Reshaping an antibody interface against a Paenibacillus IDEAL domain-containing protein

Target sequence: MHRRQWLAAYEKLVLLSDEYSRRIATCKEIIEVVIGGVYRSQVNWHQETLSEIIAAILDIQYSLELKLRLIEAEKAFLARLIDRNSDNH

Starting antibody Fv: VH: EVQLVESGGGLVQPGGSLRLSCAASGFIFDEFFMHWVRQAPGKGLEWVGLILTDAGSTIYDPKFQDRATISADNSKNTAYLQMNSLRAEDTAVYYCARIFVFYRDYWGQGTLVTVSS VL: DIQMTQSPSSLSASVGDRVTITCRASRDIDDYLNWYQQKPGKAPKVLIYYADSLEEGVPSRFSGSGSGTDYTLTISSLQPEDFATYYCLQKYDDVSTFGQGTKVEIK

Structure prediction before any mutation:
């Protein structure tokens, strides 16, 4: 009875962890693109504004990373619960 | 059967401190995390903060950030809430809980803290 | 912080009535919302998690709906044991926030 509920929850957490991982990767890639663009651009970029933008992206990335760690904690809990009760499948 | 038991409540004078414990038992050992929630008499639920004990990461509602500390002892499956500079408005039942995204919650029965002169 | 505005703050209803309670978030919370029932002197009990997933053992007269910023708890036919206070909780942000609560009273 409970095992099907746990498996369904685990599957949702796998999808959620994949989603957060992609969001974090996007933050990292955008920072790399911005830094690379500054070096390659012939336009004088306003450095204080650039720093503020990168800091805002890093704040988003940090929040997503904390959320992902909580998601991974719940995944680990459910995986153990499923494994302890695998005989019911 | 996860079980959560809060302790450490009681009468405290204004300006004093509280240190509450939340002892967890049952199947919780992979990644320990714990929320603290409080409820003033006749009022609604108020989220205080959380700890994820694998790295000791804590998150607080900003209104408690400067005077609350959540900690844990993984060897005892116990989380703690320390609050300082208590005022009458801190009178509440304090709950610990494990709140999941896609699974049932576990809540303790709560412990009453009364801040009164 | 994400603000959760719950309405109504209280309501009076009779057994058999259909009851709806709403929560509005100050921004999109992507269905990361729980509904709780609390009776006096007791800890809250989760009824619905992730906006519309019914917790095991909770009667099917309870249902959750909504998306984005607007979420609804519905009790299709109120029973005597359903007179309680109901709360929503958003779990989208790393700081979680409860709604103010809705007290459901007998008429």
């Amino acid at each position: 009875m409970h095992r099907r509920q746990w498996l369904a929850a685990y599957e949702k957490l796998v999808l959620l962890s994949d989603e957060y991982s992609r969001r974090i990767a996007t933050c990292k890639e955008i920072i790399e693109v911005v830094i690379g663009g500054v070096y390659r651009s012939q336009v004088n970029w306003h450095q204080e504004t650039l720093s503020e933008i990168i800091a805002a992206i890093l704040d988003i990335q940090y929040s997503l990373e904390l959320k992902l760690r909580l998601i991974e904690a719940e995944k680990a809990f459910l995986a153990r619960l499923i494994d302890r009760n695998s005989d019911n499948h | 059967e996860v079980q959560l038991v809060e302790s450490g409540g009681g009468l405290v004078q204004p300006g004093g401190s509280l240190r509450l414990s939340c002892a967890a038992s049952g199947f919780i050992f992979d990644e320990f995390f714990m929320h603290w929630v409080r409820q003033a008499p006749g009022k609604g639920l108020e989220w205080v903060g959380l700890i994820l004990t694998d790295a000791g990461s804590t998150i607080y509602d900003p209104k408690f950030q400067d005077r609350a500390t959540i900690s844990a002892d993984n060897s005892k499956n116990t989380a703690y809430l320390q609050m300082n500079s208590l005022r009458a408005e801190d009178t509440a039942v304090y709950y610990c809980a494990r709140i999941f995204v896609f699974y049932r919650d576990y809540w303790g029965q709560g412990t009453l803290v009364t801040v009164s002169s | 912080d994400i603000q959760m505005t719950q309405s109504p703050s209280s309501l009076s209803a009779s057994v058999g009535d259909r009851v709806t309670i709403t929560c509005r978030a100050s921004r999109d919370i992507d269905d990361y919302l729980n509904w709780y029932q609390q009776k006096p002197g007791k800890a809250p009990k989760v009824l619905i998690y992730y906006a519309d997933s019914l917790e095991e053992g909770v009667p099917s007269r309870f249902s959750g709906s909504g998306s984005g910023t607007d979420y609804t708890l519905t009790i299709s036919s109120l029973q005597p044991e359903d007179f309680a206070t109901y709360y929503c909780l958003q779990k989208y942000d790393d700081v979680s926030t409860f709604g103010q609560g809705t007290k459901v009273e007998i008429k």

The site is helical, with nonpolar residues such as Leu13, Leu70 and Phe77 lying among charged ones such as Lys67, Arg69 and Glu74. Antibody residues carry H: (heavy) or L: (light) and are numbered sequentially along each chain; target residues have no prefix. Every structure and effect described here is computed by a predictive model, not measured. The starting design is the first running best.

With H:V101Q and H:Y103D in CDR-H3, predicted binding is much weaker. Originally, the H:Val101 backbone hydrogen-bonds to Glu74, while H:Tyr103 rests against Trp6, Phe77, Leu78 and Leu81. The mutant cannot be placed reliably, but a charged aspartate probably suits that hydrophobic patch poorly.

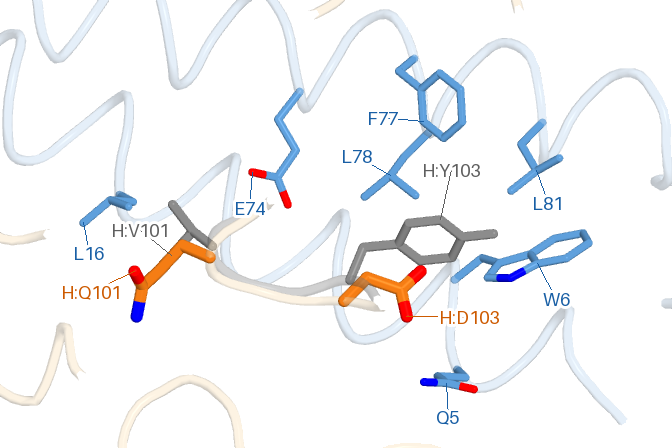
H:Y103D and H:V101Q overlaid on the earlier pose near Trp6, Glu74 and Phe77, with old side chains gray, new ones orange and target residues blue. The close-ups each come from a single predicted structure, whose polar contacts are dashed; the text follows the consensus of the predictions, so the two can differ.

Combining H:L50I, H:S57R and L:K91R lowers predicted affinity. The original residues respectively touch Leu70, hydrogen-bond to Arg69 and make a backbone hydrogen bond with Lys67. The new arrangement is uncertain, though an arginine beside Arg69 could be repelled.

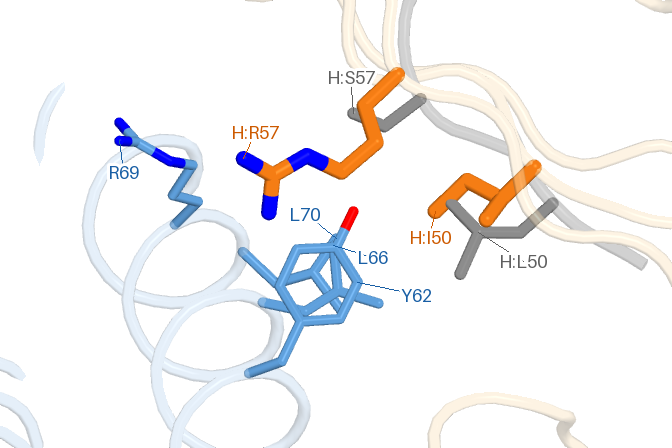
H:S57R and H:L50I with Leu66, Arg69 and Leu70.

The mutant carrying H:F27L, H:I28Q and H:D54G is expected to be a much weaker binder. It gives up an aromatic ring lying against Phe77, Arg80, Leu81 and Arg84, and the salt bridge from H:Asp54 to Arg69. Either loss could matter; no dependable pose emerges.

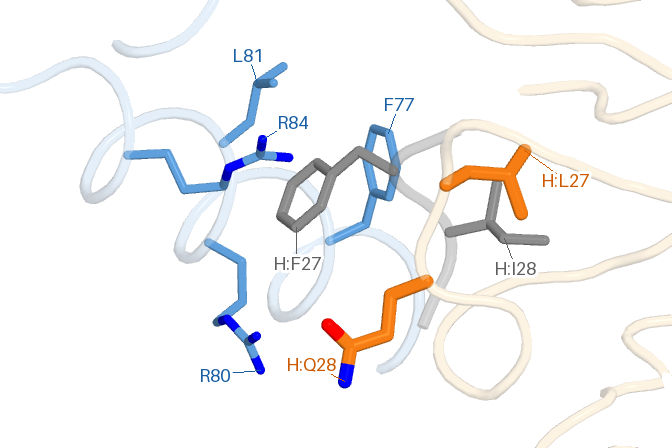
H:F27L and H:I28Q overlaid on the earlier pose near Phe77, Arg80 and Arg84.

Together, H:F100H and H:F102M are predicted to be strongly deleterious. H:Phe100 lies against Glu74 and Phe77, and H:Phe102 covers Ala9, Lys12 and Leu13. Polar histidine and flexible methionine may fit these surfaces less well, although their placement is unresolved.

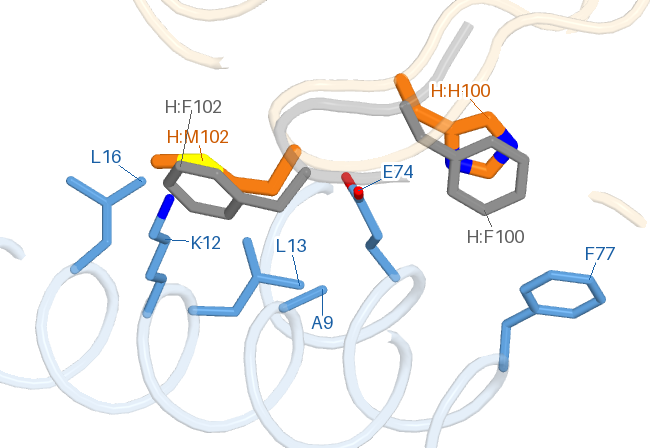
H:F102M and H:F100H with Leu13, Glu74 and Phe77.

The modelled interaction gets much weaker with H:D30E, H:Y103S and L:E55D, and the pose is uncertain. Both acidic replacements are conservative and affect residues with little or no target contact. Suspicion therefore falls on serine, which is too small to cover the tyrosine's hydrophobic patch.

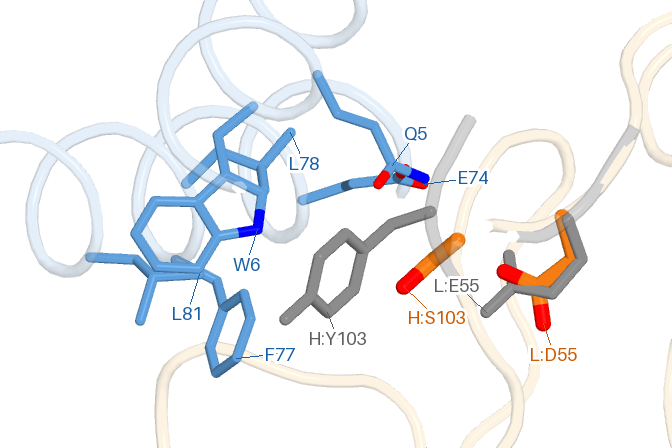
H:Y103S and L:E55D overlaid on the earlier pose near Trp6, Phe77 and Leu81.

Predicted binding is weaker with H:F27P, H:D30L and H:E31Y in CDR-H1. Proline retains only the phenylalanine's contact with Arg84, and position 31 shifts from Ala76 to Arg80. H:Phe102 also loses its backbone hydrogen bond to Glu74, suggesting that the disturbance reaches CDR-H3.

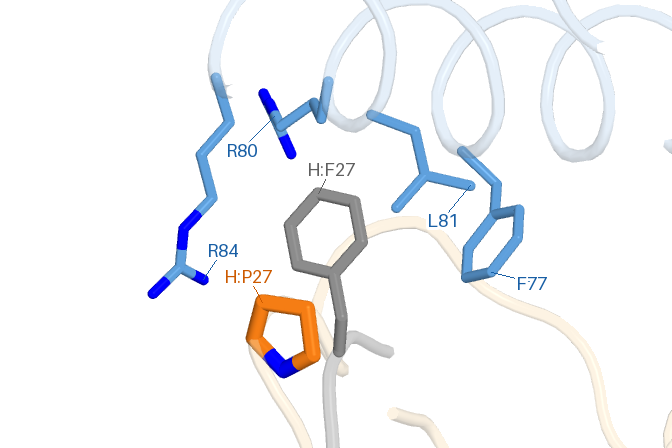
H:F27P with Phe77, Arg80, Leu81 and Arg84.

Pairing H:F102V with L:E56L gives lower predicted affinity. Valine has less reach toward Ala9, Lys12 and Leu13, and a leucine side chain cannot reproduce the glutamate's hydrogen bond to His2. Without a trustworthy pose, both remain possible causes.

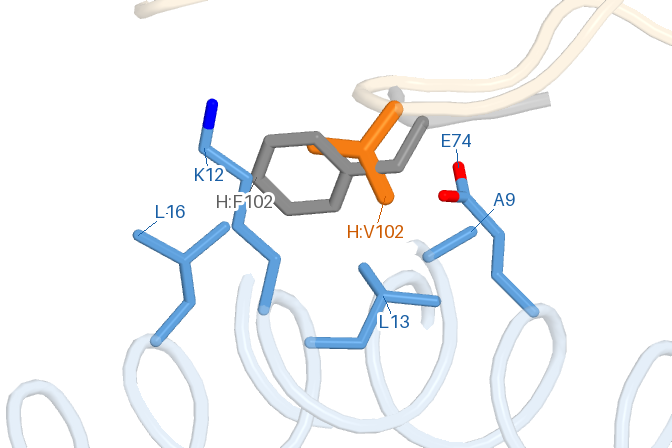
H:F102V with Ala9, Lys12 and Leu13.

On its own, H:I28W is predicted to be deleterious. Neither isoleucine nor tryptophan touches the target consistently, so the contacts leave this result unexplained.

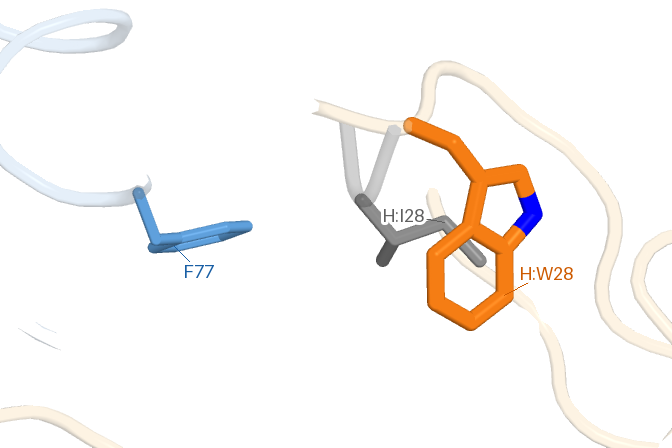
H:I28W beside Phe77.

L:Y92G in CDR-L3 yields a weaker predicted binder, with no reliable pose. The tyrosine only brushes Arg23 and Lys67, so glycine may do its harm by making the loop more flexible.

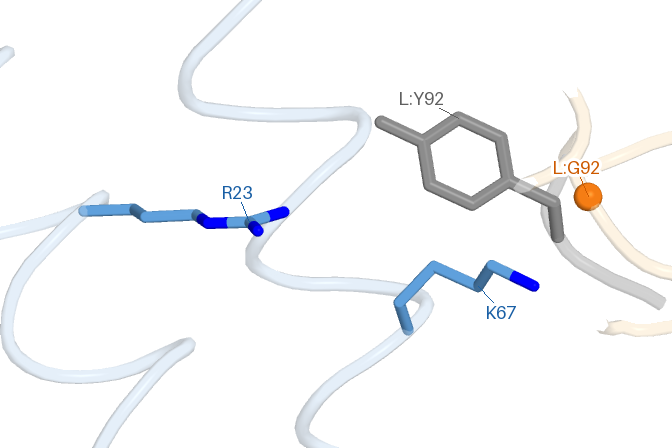
L:Y92G with Arg23 and Lys67.

With H:F32V, H:A55S and L:D94N, predicted binding is stronger. H:Ser55 adds a hydrogen bond to Arg69, which alanine only grazed. L:Asn94 hydrogen-bonds to Ser63, including its backbone, and lies against Leu66, where aspartate made marginal contact. Heavy position 32 has no consistent contact either way. The contributions cannot be separated here, and all three replacements enter the running best.

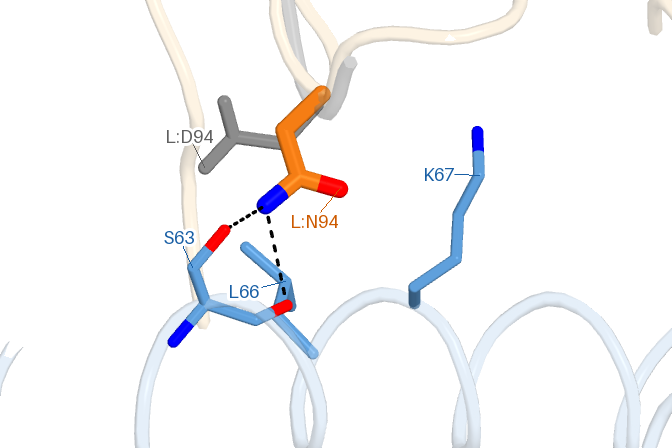
L:D94N with Ser63, Leu66 and Lys67.

The modelled interaction gets weaker with H:L50Y in CDR-H2. Leucine sits against Leu70, whereas tyrosine merely skims Leu66, and the H:Ser55 hydrogen bond and a salt bridge from H:Asp30 to Arg80 disappear. This spot appears to need leucine's particular shape.

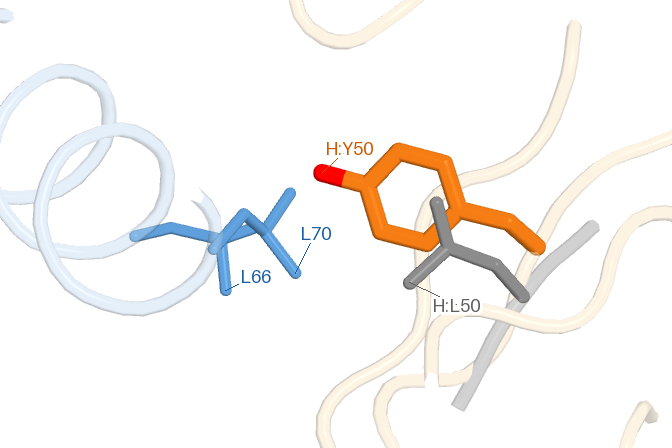
H:L50Y with Leu66 and Leu70.

L:Y92A is predicted to be neutral and is not kept. Alanine brushes Lys67 much as tyrosine does, so the ring seems dispensable. This fits the idea that glycine's problem is flexibility, although the two mutants have different backgrounds.

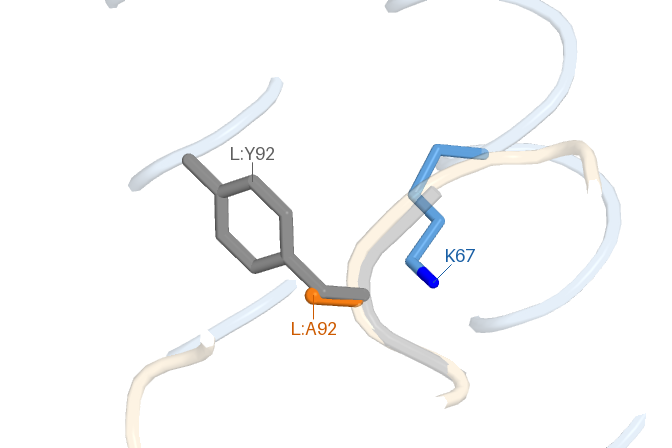
L:Y92A beside Lys67.

Predicted affinity is higher when the reversion H:V32F accompanies L:Y32E. In CDR-L1, glutamate trades the tyrosine's contact with Leu16 for a salt bridge to Lys67, while the restored H:Phe32 grazes Arg80. L:Asn94 also engages Lys67, though the H:Asp30 salt bridge and H:Ser55 hydrogen bond are lost. Charge pairing is a plausible but unisolated cause, and this mutant becomes the running best.

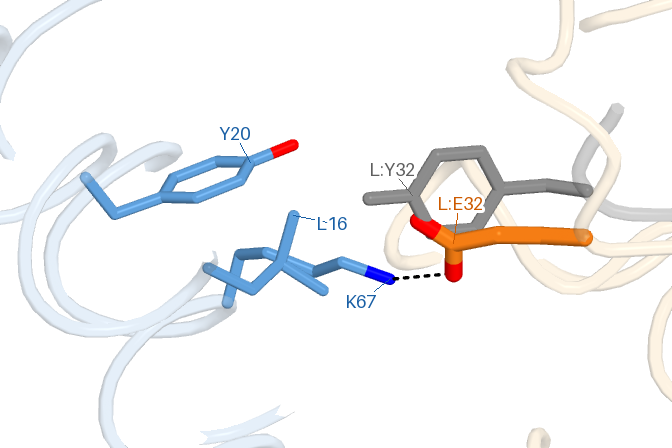
L:Y32E with Leu16, Tyr20 and Lys67.

Reverting with L:N94D makes predicted binding much weaker. Aspartate still touches Ser63 but loses asparagine's hydrogen bonds to Ser63 and Lys67 and its contact with Leu66. An amide can donate hydrogen bonds to backbone carbonyls and a carboxylate cannot, which probably explains the difference. This single replacement shows the value of L:Asn94 in this background.

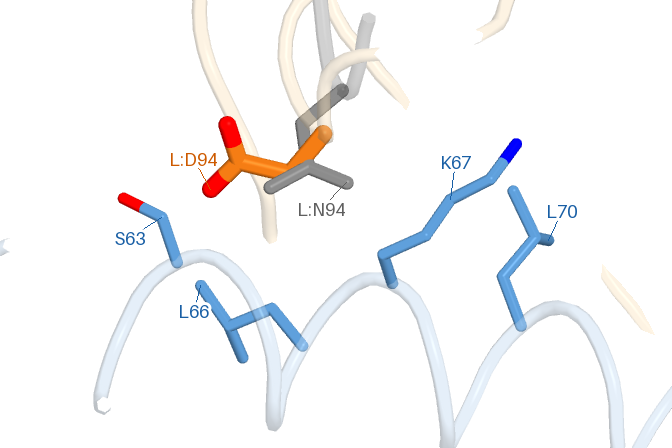
L:N94D with Ser63, Leu66 and Lys67.

The set H:E31L, H:I59F and H:F102Y is predicted to be strongly deleterious. Position 31 stays clear of the target and position 59 still meets Leu66, but H:Tyr102 loses Ala9 and the backbone hydrogen bond to Glu74. Hydrogen bonds from H:Ser57 to Arg69 and L:Asn94 to Ser63 also vanish. Even an added hydroxyl may fit poorly at 102, though the other replacements could contribute.

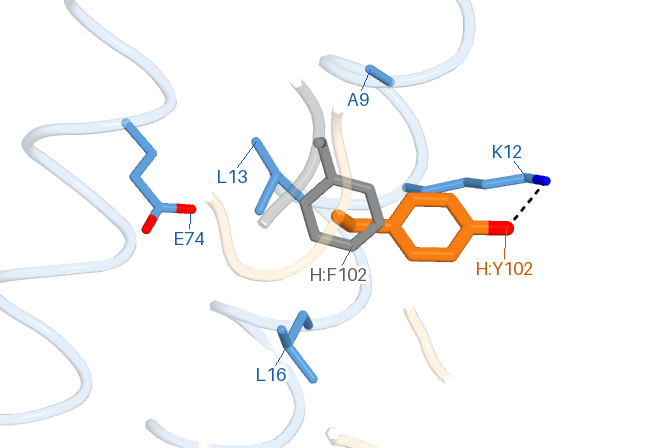
H:F102Y with Ala9, Lys12, Leu13 and Glu74.

A mutant with H:L50I and H:F102G is expected to be a much weaker binder. Isoleucine does not maintain the contact with Leu70, and glycine only skirts Ala9 and Glu74, leaving Lys12 and Leu13 behind. Both replacements thus remove nonpolar packing, the likely cause.

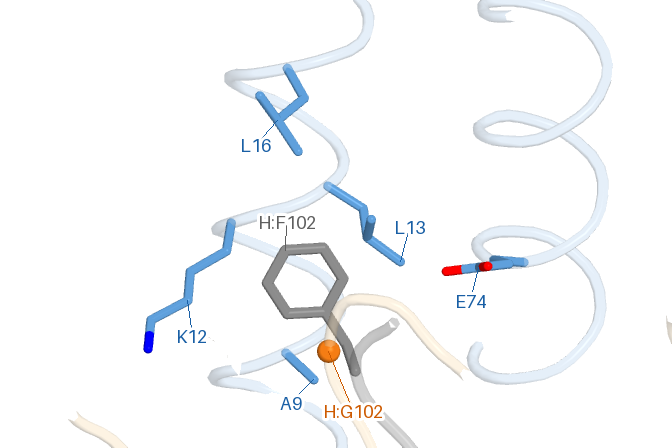
H:F102G with Ala9, Lys12, Leu13 and Glu74.

Predicted affinity is much lower with H:F32L, L:E32Y and L:N94W. Tyrosine cannot form the salt bridge to Lys67, and bulky tryptophan is unlikely to reproduce asparagine's hydrogen bonds. These explanations are tentative because the mutant's position is poorly defined.

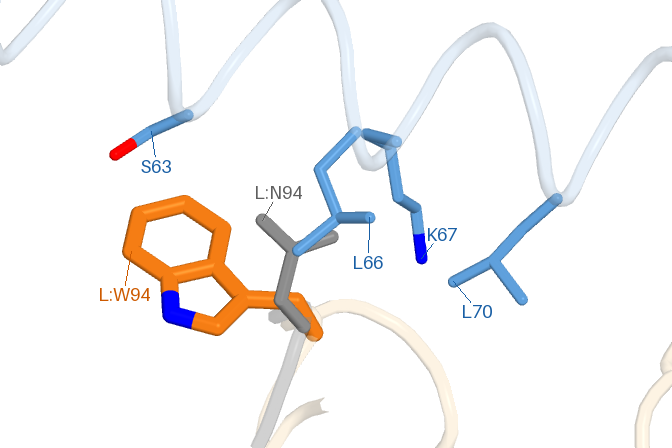
L:N94W with Ser63, Leu66 and Lys67.

H:V101I is predicted to be beneficial and joins the running best. The backbone hydrogen bond to Glu74 persists, while L:Asn94 loses its contacts with Lys67. Isoleucine might fill space better, but the contacts do not account for the gain.

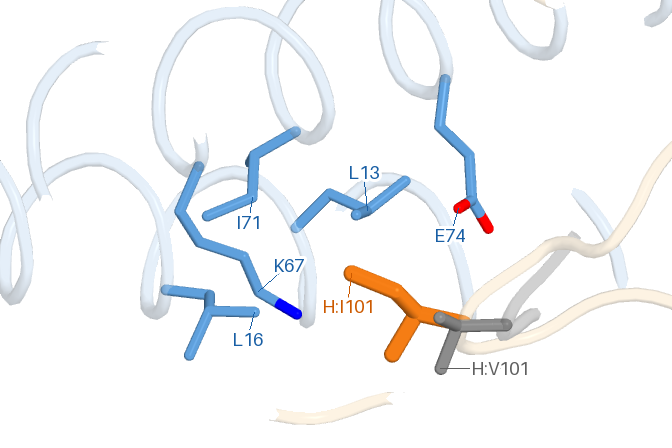
H:V101I with Leu13, Leu16, Ile71 and Glu74.

This mutant is the best overall, differing from the start by H:A55S, H:V101I, L:Y32E and L:D94N. Its predicted binding is much stronger than the starting design's, and its modelled interface, in which H:Ser55 again hydrogen-bonds to Arg69, is moderately confident.

Final antibody Fv: VH: EVQLVESGGGLVQPGGSLRLSCAASGFIFDEFFMHWVRQAPGKGLEWVGLILTDSGSTIYDPKFQDRATISADNSKNTAYLQMNSLRAEDTAVYYCARIFIFYRDYWGQGTLVTVSS VL: DIQMTQSPSSLSASVGDRVTITCRASRDIDDELNWYQQKPGKAPKVLIYYADSLEEGVPSRFSGSGSGTDYTLTISSLQPEDFATYYCLQKYDNVSTFGQGTKVEIK

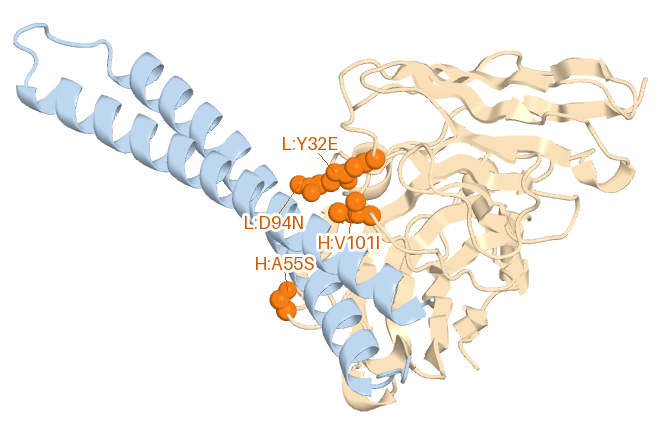
The final complex, with the target pale blue, the antibody pale orange and side chains differing from the start shown as orange spheres.

The predictions favor an aromatic CDR-H3: H:Phe100 against Glu74 and Phe77, H:Phe102 over Ala9, Lys12 and Leu13, and H:Tyr103 on the patch around Trp6 and Leu78. Evidence for these, and for H:Phe27 near Arg84, comes from combined replacements. Isoleucine is preferred to valine at H:101, with the backbone still bonded to Glu74, and leucine is preferred at H:50 against Leu70.

Around this core, the favored partners are polar: serines at H:55 and H:57 for Arg69, glutamate at L:32 for Lys67 and, with the most direct support, asparagine at L:94 for Ser63. The predictions argue against shrinking the CDR-H3 aromatics or making them more polar, and against tyrosine at H:50, tryptophan at H:28, glycine at L:92 and aspartate at L:94.